How can a nanobody grip a surface that mixes acidic side chains, exposed backbone and small hydrophobic patches? That is the problem posed by this site on an ArsR/SmtB family transcription factor from Actinomycetes. Polar groups that give up water need new partners, while nonpolar ones need a close fit. All structures and binding effects here are computed estimates that only experiments could confirm.

Target sequence: MFSEAELQAVFRALSNPARRQMLAWLKEPMGFPGQELDDVEIGVCVTDIQQRAGLSQPTTSQYLAMLRQAGLVVATRRGKWTYYRRDEANIARLLKTLSDVF

Starting nanobody: QVQLQESGGGLVQAGGSLRLSCAASGNIGFILRMGWYRQAPGKEREFVAGINYRGYTKYADSVKGRFTISRDNAKNTVYLQMNSLKPEDTAVYYCAVLEWGYGTIGEVEEYWGQGTQVTVSS

In silico complex, binder last:
């Protein structure tokens, strides 16, 4: 069950179309171009997300941090690169809470 | 637009080495990956080696252990070091670049070089 504070963070994170688009893209990591050389199990590199979105690096990082703080994505660092993937278990828990409350 | 200039091909004896270079120029967006392909007479073009912007590499089985791909990000240049060359490596080698297009957000573009001949004599 999500607390009121956790739900507020989710709604704030999802209030922006670009952040919703980022979350939607992460449903299909292989849908990012050039992923054939990568281990997509850990997620998609922030730079790939930035380039696809056409946003600045600070804006992209801020948006992904908002999704992470809302519990919607997980960050993994390997070397100097940061990868994001969906937190599918937590998203499932969110959907159950929403179904129970709304 | 991106233009690709290949160099370094030529004639070499079996067991020898060559180093191919491919420099990208023009209105370069974000280069996702660069790679090398080759085409022998009467055969389809085949993948040889690729490297992405994070440094991950992939090689065709036929060249693993003999060829090494690398890049110089400052020069937008990719290299293919070809060691222990065999007559079977004789082909036209093409450079290919995949990039996020600068004028079209969210879309990628693929560019190809004109090719450079590599001939390995027995």
């Amino acid at each position: 069950m999500f607390s009121e504070a956790e739900l507020q963070a989710v709604f704030r994170a999802l209030s922006n179309p670009a952040r919703r688009q980022m979350l939607a893209w992460l449903k299909e990591p292989m849908g990012f171009p050039g992923q054939e050389l990568d281990d997509v199990e850990i997620g998609v590199c922030v730079t790939d997300i930035q380039q696809r979105a056409g946003l600045s690096q600070p804006t992209t990082s801020q948006y992904l941090a908002m999704l992470r703080q809302a519990g919607l994505v997980v960050a993994t660092r390997r070397g100097k690169w940061t990868y994001y993937r969906r937190d599918e278990a937590n998203i499932a828990r969110l959907l159950k809470t929403l179904s129970d409350v709304f | 637009q991106v233009q690709l200039q290949e160099s370094g091909g030529g004639l070499v004896q079996a067991g020898g080495s060559l180093r191919l270079s491919c420099a990208a120029s023009g209105n370069i967006g974000f280069i996702l990956r660069m790679g090398w392909y080759r085409q022998a007479p009467g055969k389809e073009r085949e993948f040889v080696a690729g490297i992405n912007y994070r440094g991950y590499t992939k090689y065709a089985d036929s060249v693993k252990g003999r060829f090494t791909i690398s890049r110089d990000n400052a020069k937008n240049t990719v290299y293919l070091q070809m060691n222990s060359l065999k007559p079977e490596d004789t082909a036209v080698y093409y450079c290919a670049v995949l990039e996020w297009g600068y004028g079209t957000i969210g879309e990628v573009e693929e560019y190809w070089g004109q090719g450079t001949q590599v001939t390995v004599s027995s």

Numbering runs sequentially along each chain rather than by an antibody scheme. Every mutation is in the binder and is made on the reference, the best design so far.

## Mutant 1

Were the binder to carry Y to F at position 53 and Y to W at position 56, how would it fare?

Prediction: Likely worse than the reference. In CDR2, Y53 rests against target T47, D48 and W81 and hydrogen-bonds to D48. Y56 lies against target L37 and D38 and hydrogen-bonds to Y83. The mutant has no reliable placement, perhaps because both hydroxyls are gone.

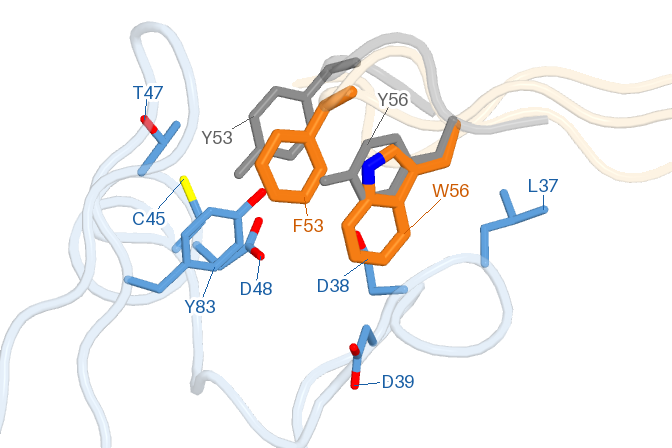
Y to F at 53 and Y to W at 56, overlaid on the reference pose near target L37, D48 and Y83, with old side chains gray, new ones orange and target residues blue. In every panel, a dashed line is a polar contact in that particular model; the text follows the consensus of the predictions, so the two can differ.

## Mutant 2

Does the binder lose or gain affinity with I to S at position 51 and K to Y at position 58?

Prediction: It loses affinity. In CDR2, I51 grazes target L37 and K58 leans on it. The mutant's pose is uncertain. Serine may support the loop less well, or tyrosine may fit poorly where a flexible, positive chain was.

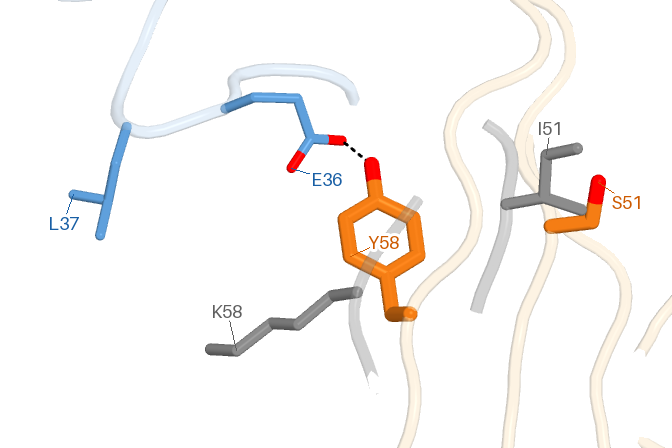
I to S at 51 and K to Y at 58, with target E36 and L37.

## Mutant 3

Can a mutant with L to G at position 32 and K to R at position 58 out-bind the reference?

Prediction: Yes, it can, and it becomes the reference. Glycine in CDR1 gives up most of L32's contact with target P33, while R58 still meets L37. Binder R33 gains contact with target G34, N52 hydrogen-bonds to the G34 backbone, and W100 reaches target F32, although Y56 loses its bond to Y83. The target loop may nestle closer, but neither mutation alone can be credited.

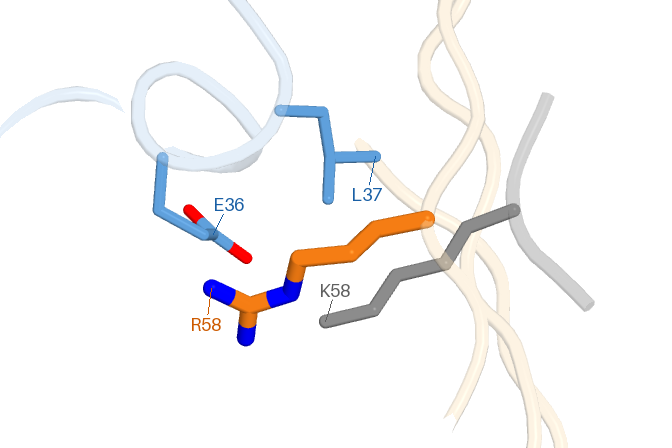
K to R at 58, with target E36 and L37.

## Mutant 4

How would the binder fare with F to L at position 30 and G to W at position 50?

Prediction: Likely far worse, with no dependable pose. F30 in CDR1 covers target T47 and Q51, and G50 in CDR2 only brushes L37. Leucine offers less flat surface, and tryptophan may crowd a spot that held no side chain.

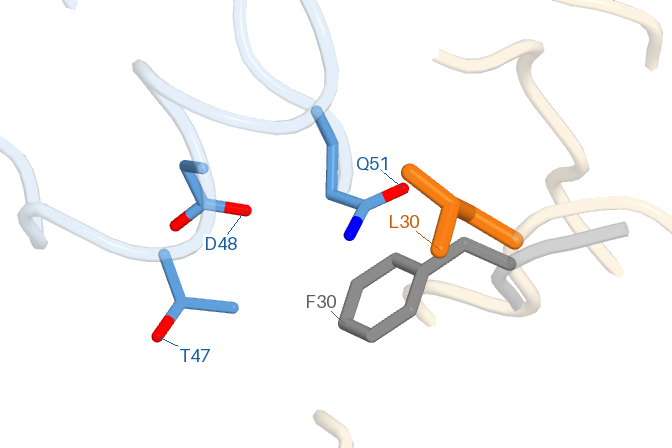
F to L at 30, overlaid near target T47, D48 and Q51.

## Mutant 5

Is affinity lost or gained with W to Y at position 100 and G to P at position 106?

Prediction: Much is lost. In CDR3, W100 spans target F32, P33, Q51 and R52, while G106 skims R52. No clear binding mode emerges. Tyrosine shrinks the ring, and proline restricts the backbone and removes its NH, so either could be responsible.

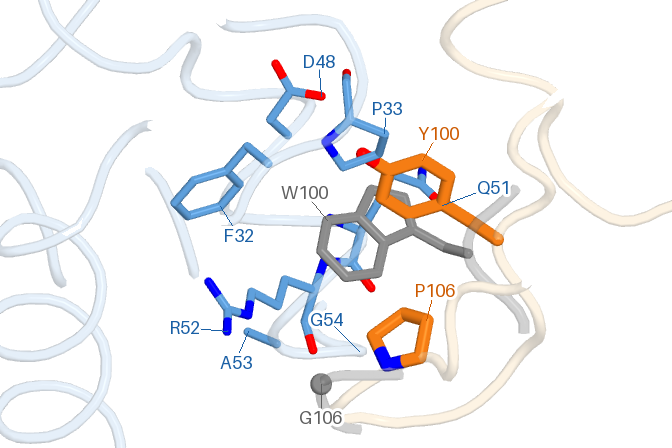
W to Y at 100 and G to P at 106, overlaid near target P33, Q51 and R52.

## Mutant 6

Can R to Y at position 54 with I to S at position 105 beat the reference?

Prediction: No, it falls far short and lacks a settled pose. R54 in CDR2 forms salt bridges with target D38 and D48, lies against C45, W81 and Y83, and hydrogen-bonds to Y83. I105 in CDR3 only grazes target R52 and A53, making the lost charge the likelier cause.

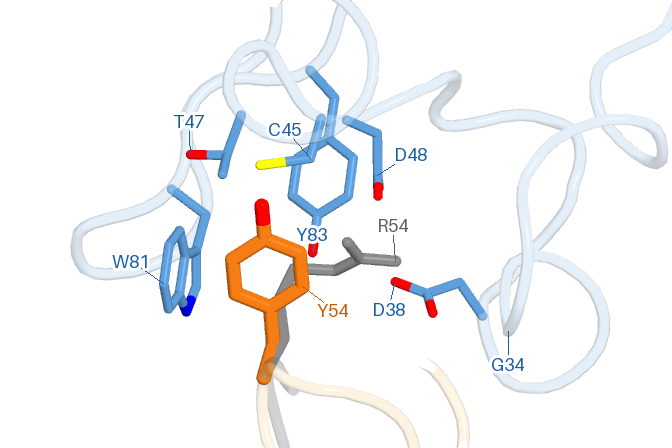
R to Y at 54, overlaid near target D38, D48, W81 and Y83.

## Mutant 7

What if the binder carries R to Y at position 54 and Y to H at position 56?

Prediction: Likely far worse, with its placement unresolved. Tyrosine again cannot replace R54's salt bridges, and histidine offers target L37 and D38 a smaller ring than Y56. The shared mutation strengthens the suspicion about position 54.

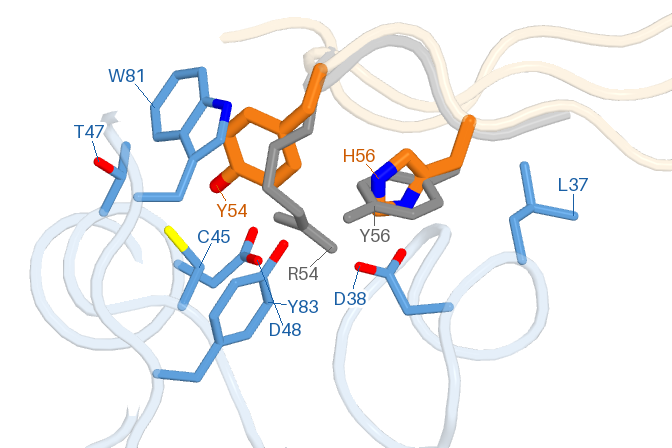
R to Y at 54 and Y to H at 56, overlaid near target L37, D38 and D48.

## Mutant 8

Does affinity fall or rise with L to F at position 98 and G to A at position 106?

Prediction: It falls sharply, and no trustworthy pose remains. L98 in CDR3 touches target P33, and G106 lies just beside R52. Phenylalanine adds bulk, but this is also another setback involving G106, where even a methyl group may disturb the loop.

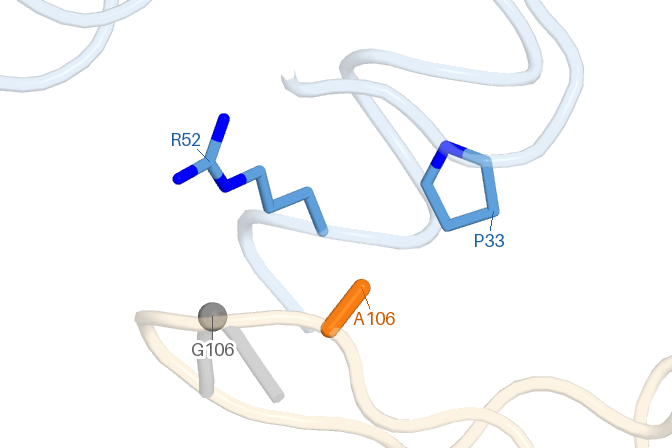
G to A at 106, with target P33 and R52.

## Mutant 9

Can the binder do better with Y to G at position 56 and W to L at position 100?

Prediction: No, it does far worse and cannot be placed with confidence. Glycine removes the ring beside target L37 and D38. Leucine probably cannot match W100's reach from target F32 and P33 to Q51 and R52.

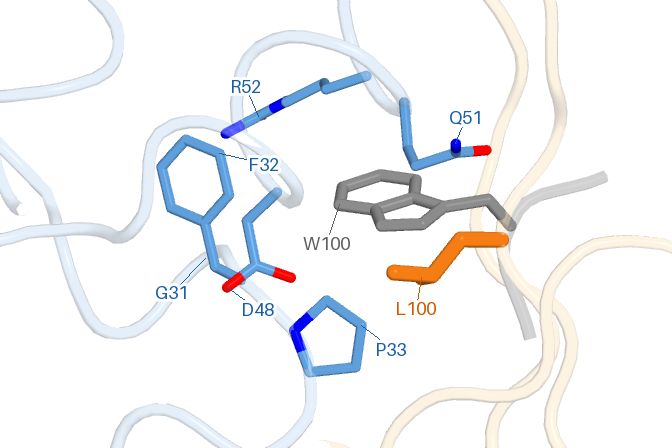
W to L at 100, overlaid near target F32, P33, Q51 and R52.

## Mutant 10

How would R to M at position 54 with T to Q at position 57 compare?

Prediction: Likely far worse, without a convincing pose. T57 in CDR2 has no lasting target contact. Methionine keeps much of R54's length but cannot pair with target D38 or D48, suggesting that a long nonpolar chain is insufficient.

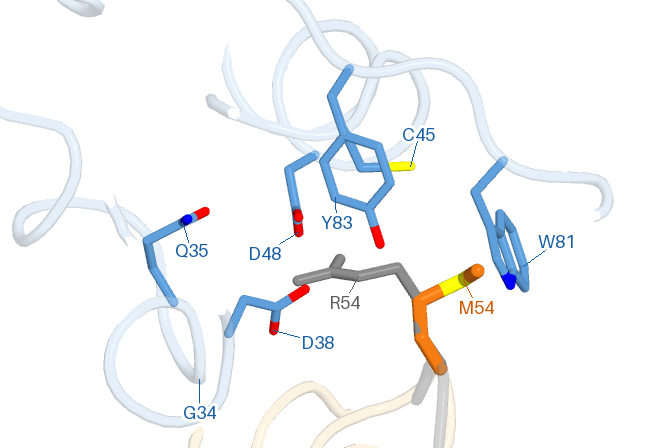
R to M at 54, overlaid near target D38, D48 and W81.

## Mutant 11

Do I to V at position 51 and R to N at position 58 cost or add affinity?

Prediction: They cost a great deal, leaving the pose in doubt. Valine trims I51, which hardly meets target L37. Asparagine removes R58's charge and the long stem that can lie along L37, plausibly the greater loss.

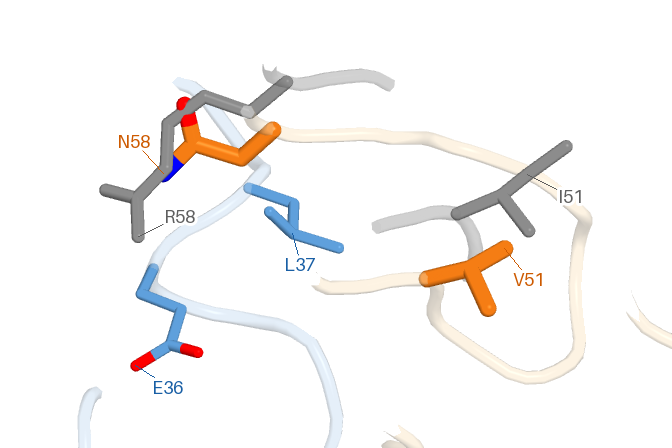
I to V at 51 and R to N at 58, with target E36 and L37.

## Mutant 12

Can R to K at position 54 with Y to R at position 56 outdo the reference?

Prediction: No, it falls well short, with no secure placement. Lysine keeps the charge but lacks the flat guanidinium with which R54 can engage target D38, D48 and Y83. Charge alone may be insufficient, though replacing the Y56 ring beside target L37 could also hurt.

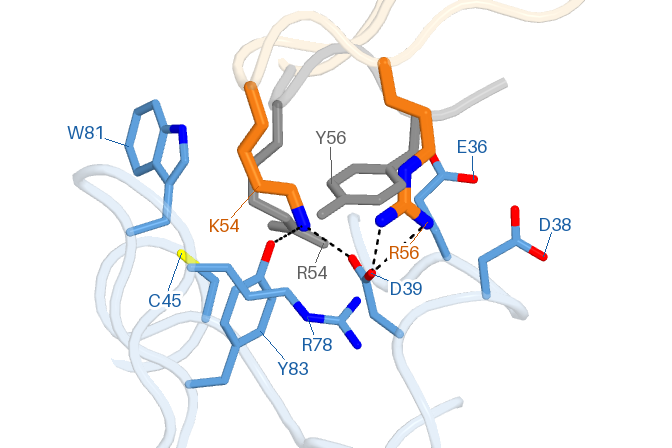
R to K at 54 and Y to R at 56, with target D38, W81 and Y83.

## Mutant 13

Were the binder to carry I to K at position 51 and Y to W at position 56, what would follow?

Prediction: Likely a far worse design, with an unreliable pose. I51 has little contact with target L37 and may face inward, where a charge would be costly. Tryptophan may also crowd target L37 and D38.

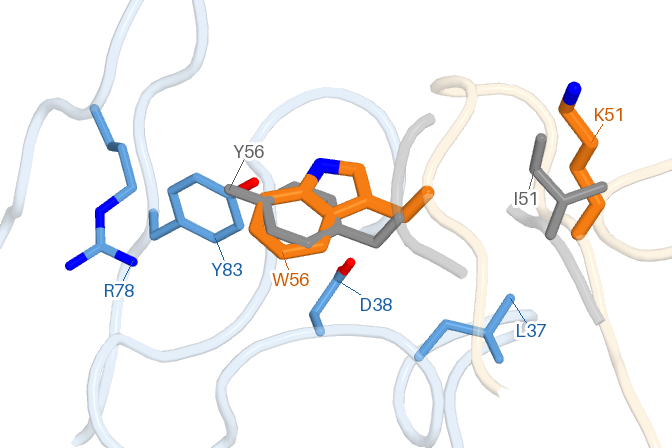
I to K at 51 and Y to W at 56, with target L37, D38 and Y83.

## Mutant 14

Is affinity lost or gained with W to Y at position 100 and V to I at position 108?

Prediction: It is gained, and both mutations enter the reference. Y100 gives up target F32 but keeps P33, Q51 and R52 and adds a hydrogen bond to D48, a natural partner for its hydroxyl. I108 in CDR3 keeps valine's contact with P33 and also reaches R52.

Binder N52 trades target L37 and D38 for a hydrogen bond to E36. Target G34 loses binder R33 but gains Y53 and a backbone bond from R54. Either mutation may drive the gain, but tyrosine's acceptability here points to proline as the trouble in mutant 5.

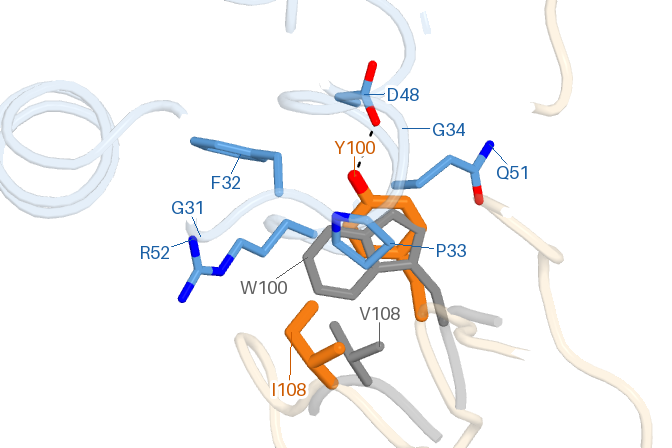
W to Y at 100 and V to I at 108, with target P33, D48 and R52.

## Mutant 15

Can Y to G at position 56 with I to G at position 105 out-bind the reference?

Prediction: No, it roughly ties, so the reference stays. Y56's contact with target E36 dwindles, and position 105 leaves target A53 to brush W25. Binder N52 gains contact with target G34 and E36, while R54 gains a salt bridge to D48 and loses its bond to Y83. Neither large side chain seems essential here, which casts suspicion on L100 in mutant 9.

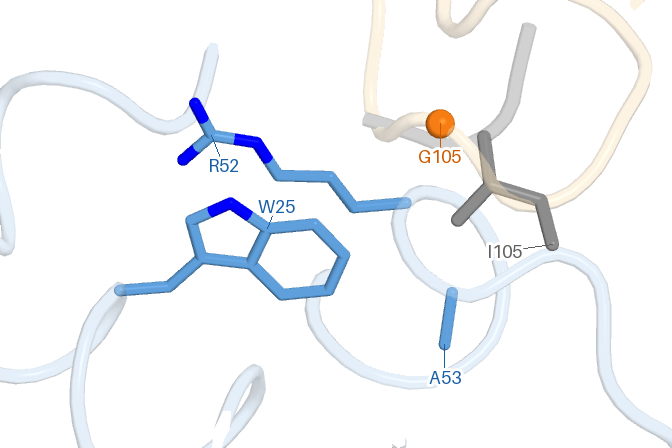
I to G at 105, with target W25, R52 and A53.

## Mutant 16

How would the binder fare with I to G at position 105 and G to P at position 106?

Prediction: Likely far worse, with no well-defined pose. In the reference, I105 touches target A53 and G106 makes a backbone-to-backbone hydrogen bond with R52. Since G105 is tolerated in mutant 15, proline is the likelier problem, possibly because it disrupts that pairing.

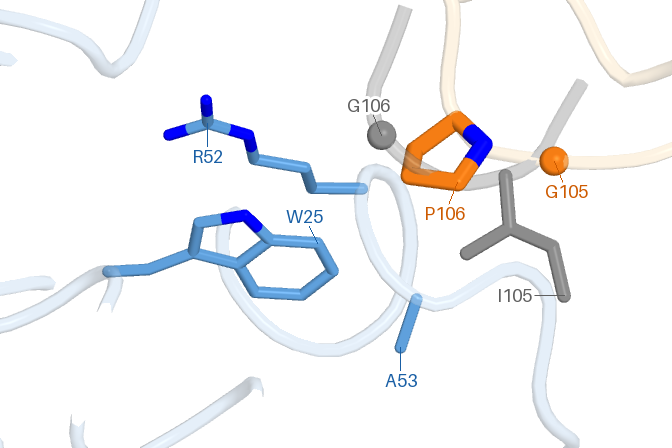
I to G at 105 and G to P at 106, with target W25, R52 and A53.

## Mutant 17

Does the binder lose or gain affinity with Y to R at position 102 and I to G at position 105?

Prediction: It gains affinity and becomes the reference. Neither residue at CDR3 position 102 holds a steady contact, and G105 again swaps target A53 for a light touch on W25. Binder N52 gains contact with target G34 but loses its bond to E36, R54 switches its salt bridge from D39 to D48, and R58 meets L37. Added positive charge may suit this acidic site, but direct contacts do not explain the gain.

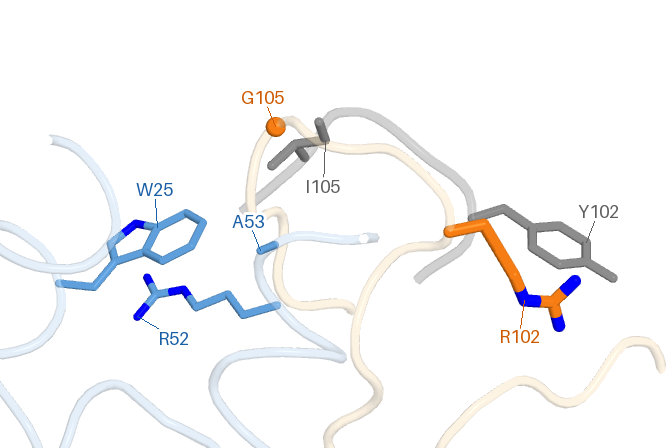
Y to R at 102 and I to G at 105, with target W25, R52 and A53.

## Mutant 18

Can L to F at position 98 with E to N at position 109 surpass the reference?

Prediction: Yes, it can, and both mutations are kept. F98 meets target P33 as leucine does, and aromatic rings often stack well on proline. Position 109 in CDR3 has no stable contact either way, though removing its negative charge may ease repulsion. R54 loses its salt bridge to target D48, so the contacts leave the gain unexplained. Tolerance of F98 does point to A106 as the problem in mutant 8.

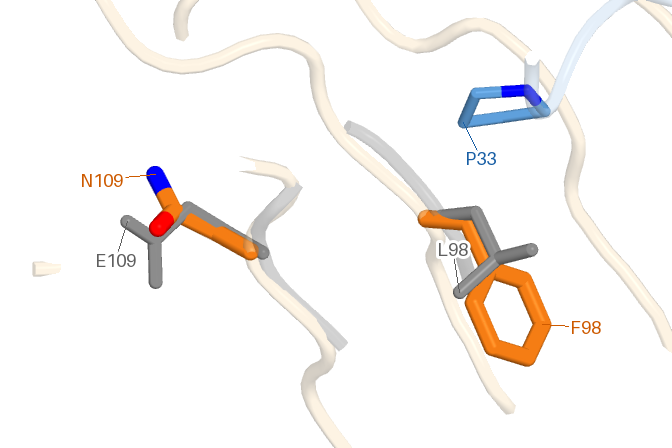
L to F at 98 and E to N at 109, with target P33.

## What the target wants

Mutant 18 is the best design overall, combining the mutations of mutants 3, 14, 17 and 18. It is predicted to bind far better than the start, with a confidently modelled interface.

Final nanobody: QVQLQESGGGLVQAGGSLRLSCAASGNIGFIGRMGWYRQAPGKEREFVAGINYRGYTRYADSVKGRFTISRDNAKNTVYLQMNSLKPEDTAVYYCAVFEYGRGTGGEINEYWGQGTQVTVSS

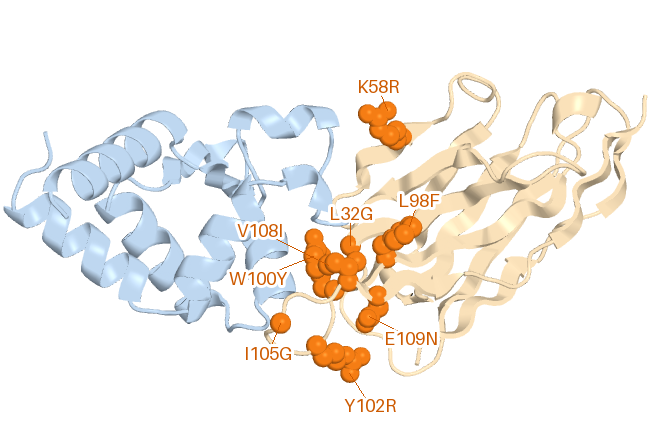
The final complex, with the target pale blue, the binder pale orange and side chains that differ from the start as orange spheres.

The predictions favor arginine at binder position 54, which in the final model pairs with target D39, rests on C45 and W81, and hydrogen-bonds to Y83. They favor tyrosines at 53 and 100, both bonding to target D48, and aromatic or hydrophobic side chains at 98, 100 and 108 around target P33. Binder R33, N52 and Y100 hydrogen-bond to the backbone of target P33 or G34, F30 covers T47 and Q51, and the long R58 meets L37. Glycine at 106 appears to let CDR3 pair with target R52, while positions 32, 56 and 105 can accept glycine in some combinations.

The predictions disfavor replacing R54 or G106. Changing I51, enlarging G50, shortening R58 and putting leucine at 100 also accompany losses. Because every mutant carries paired changes, these preferences for single positions remain inferences.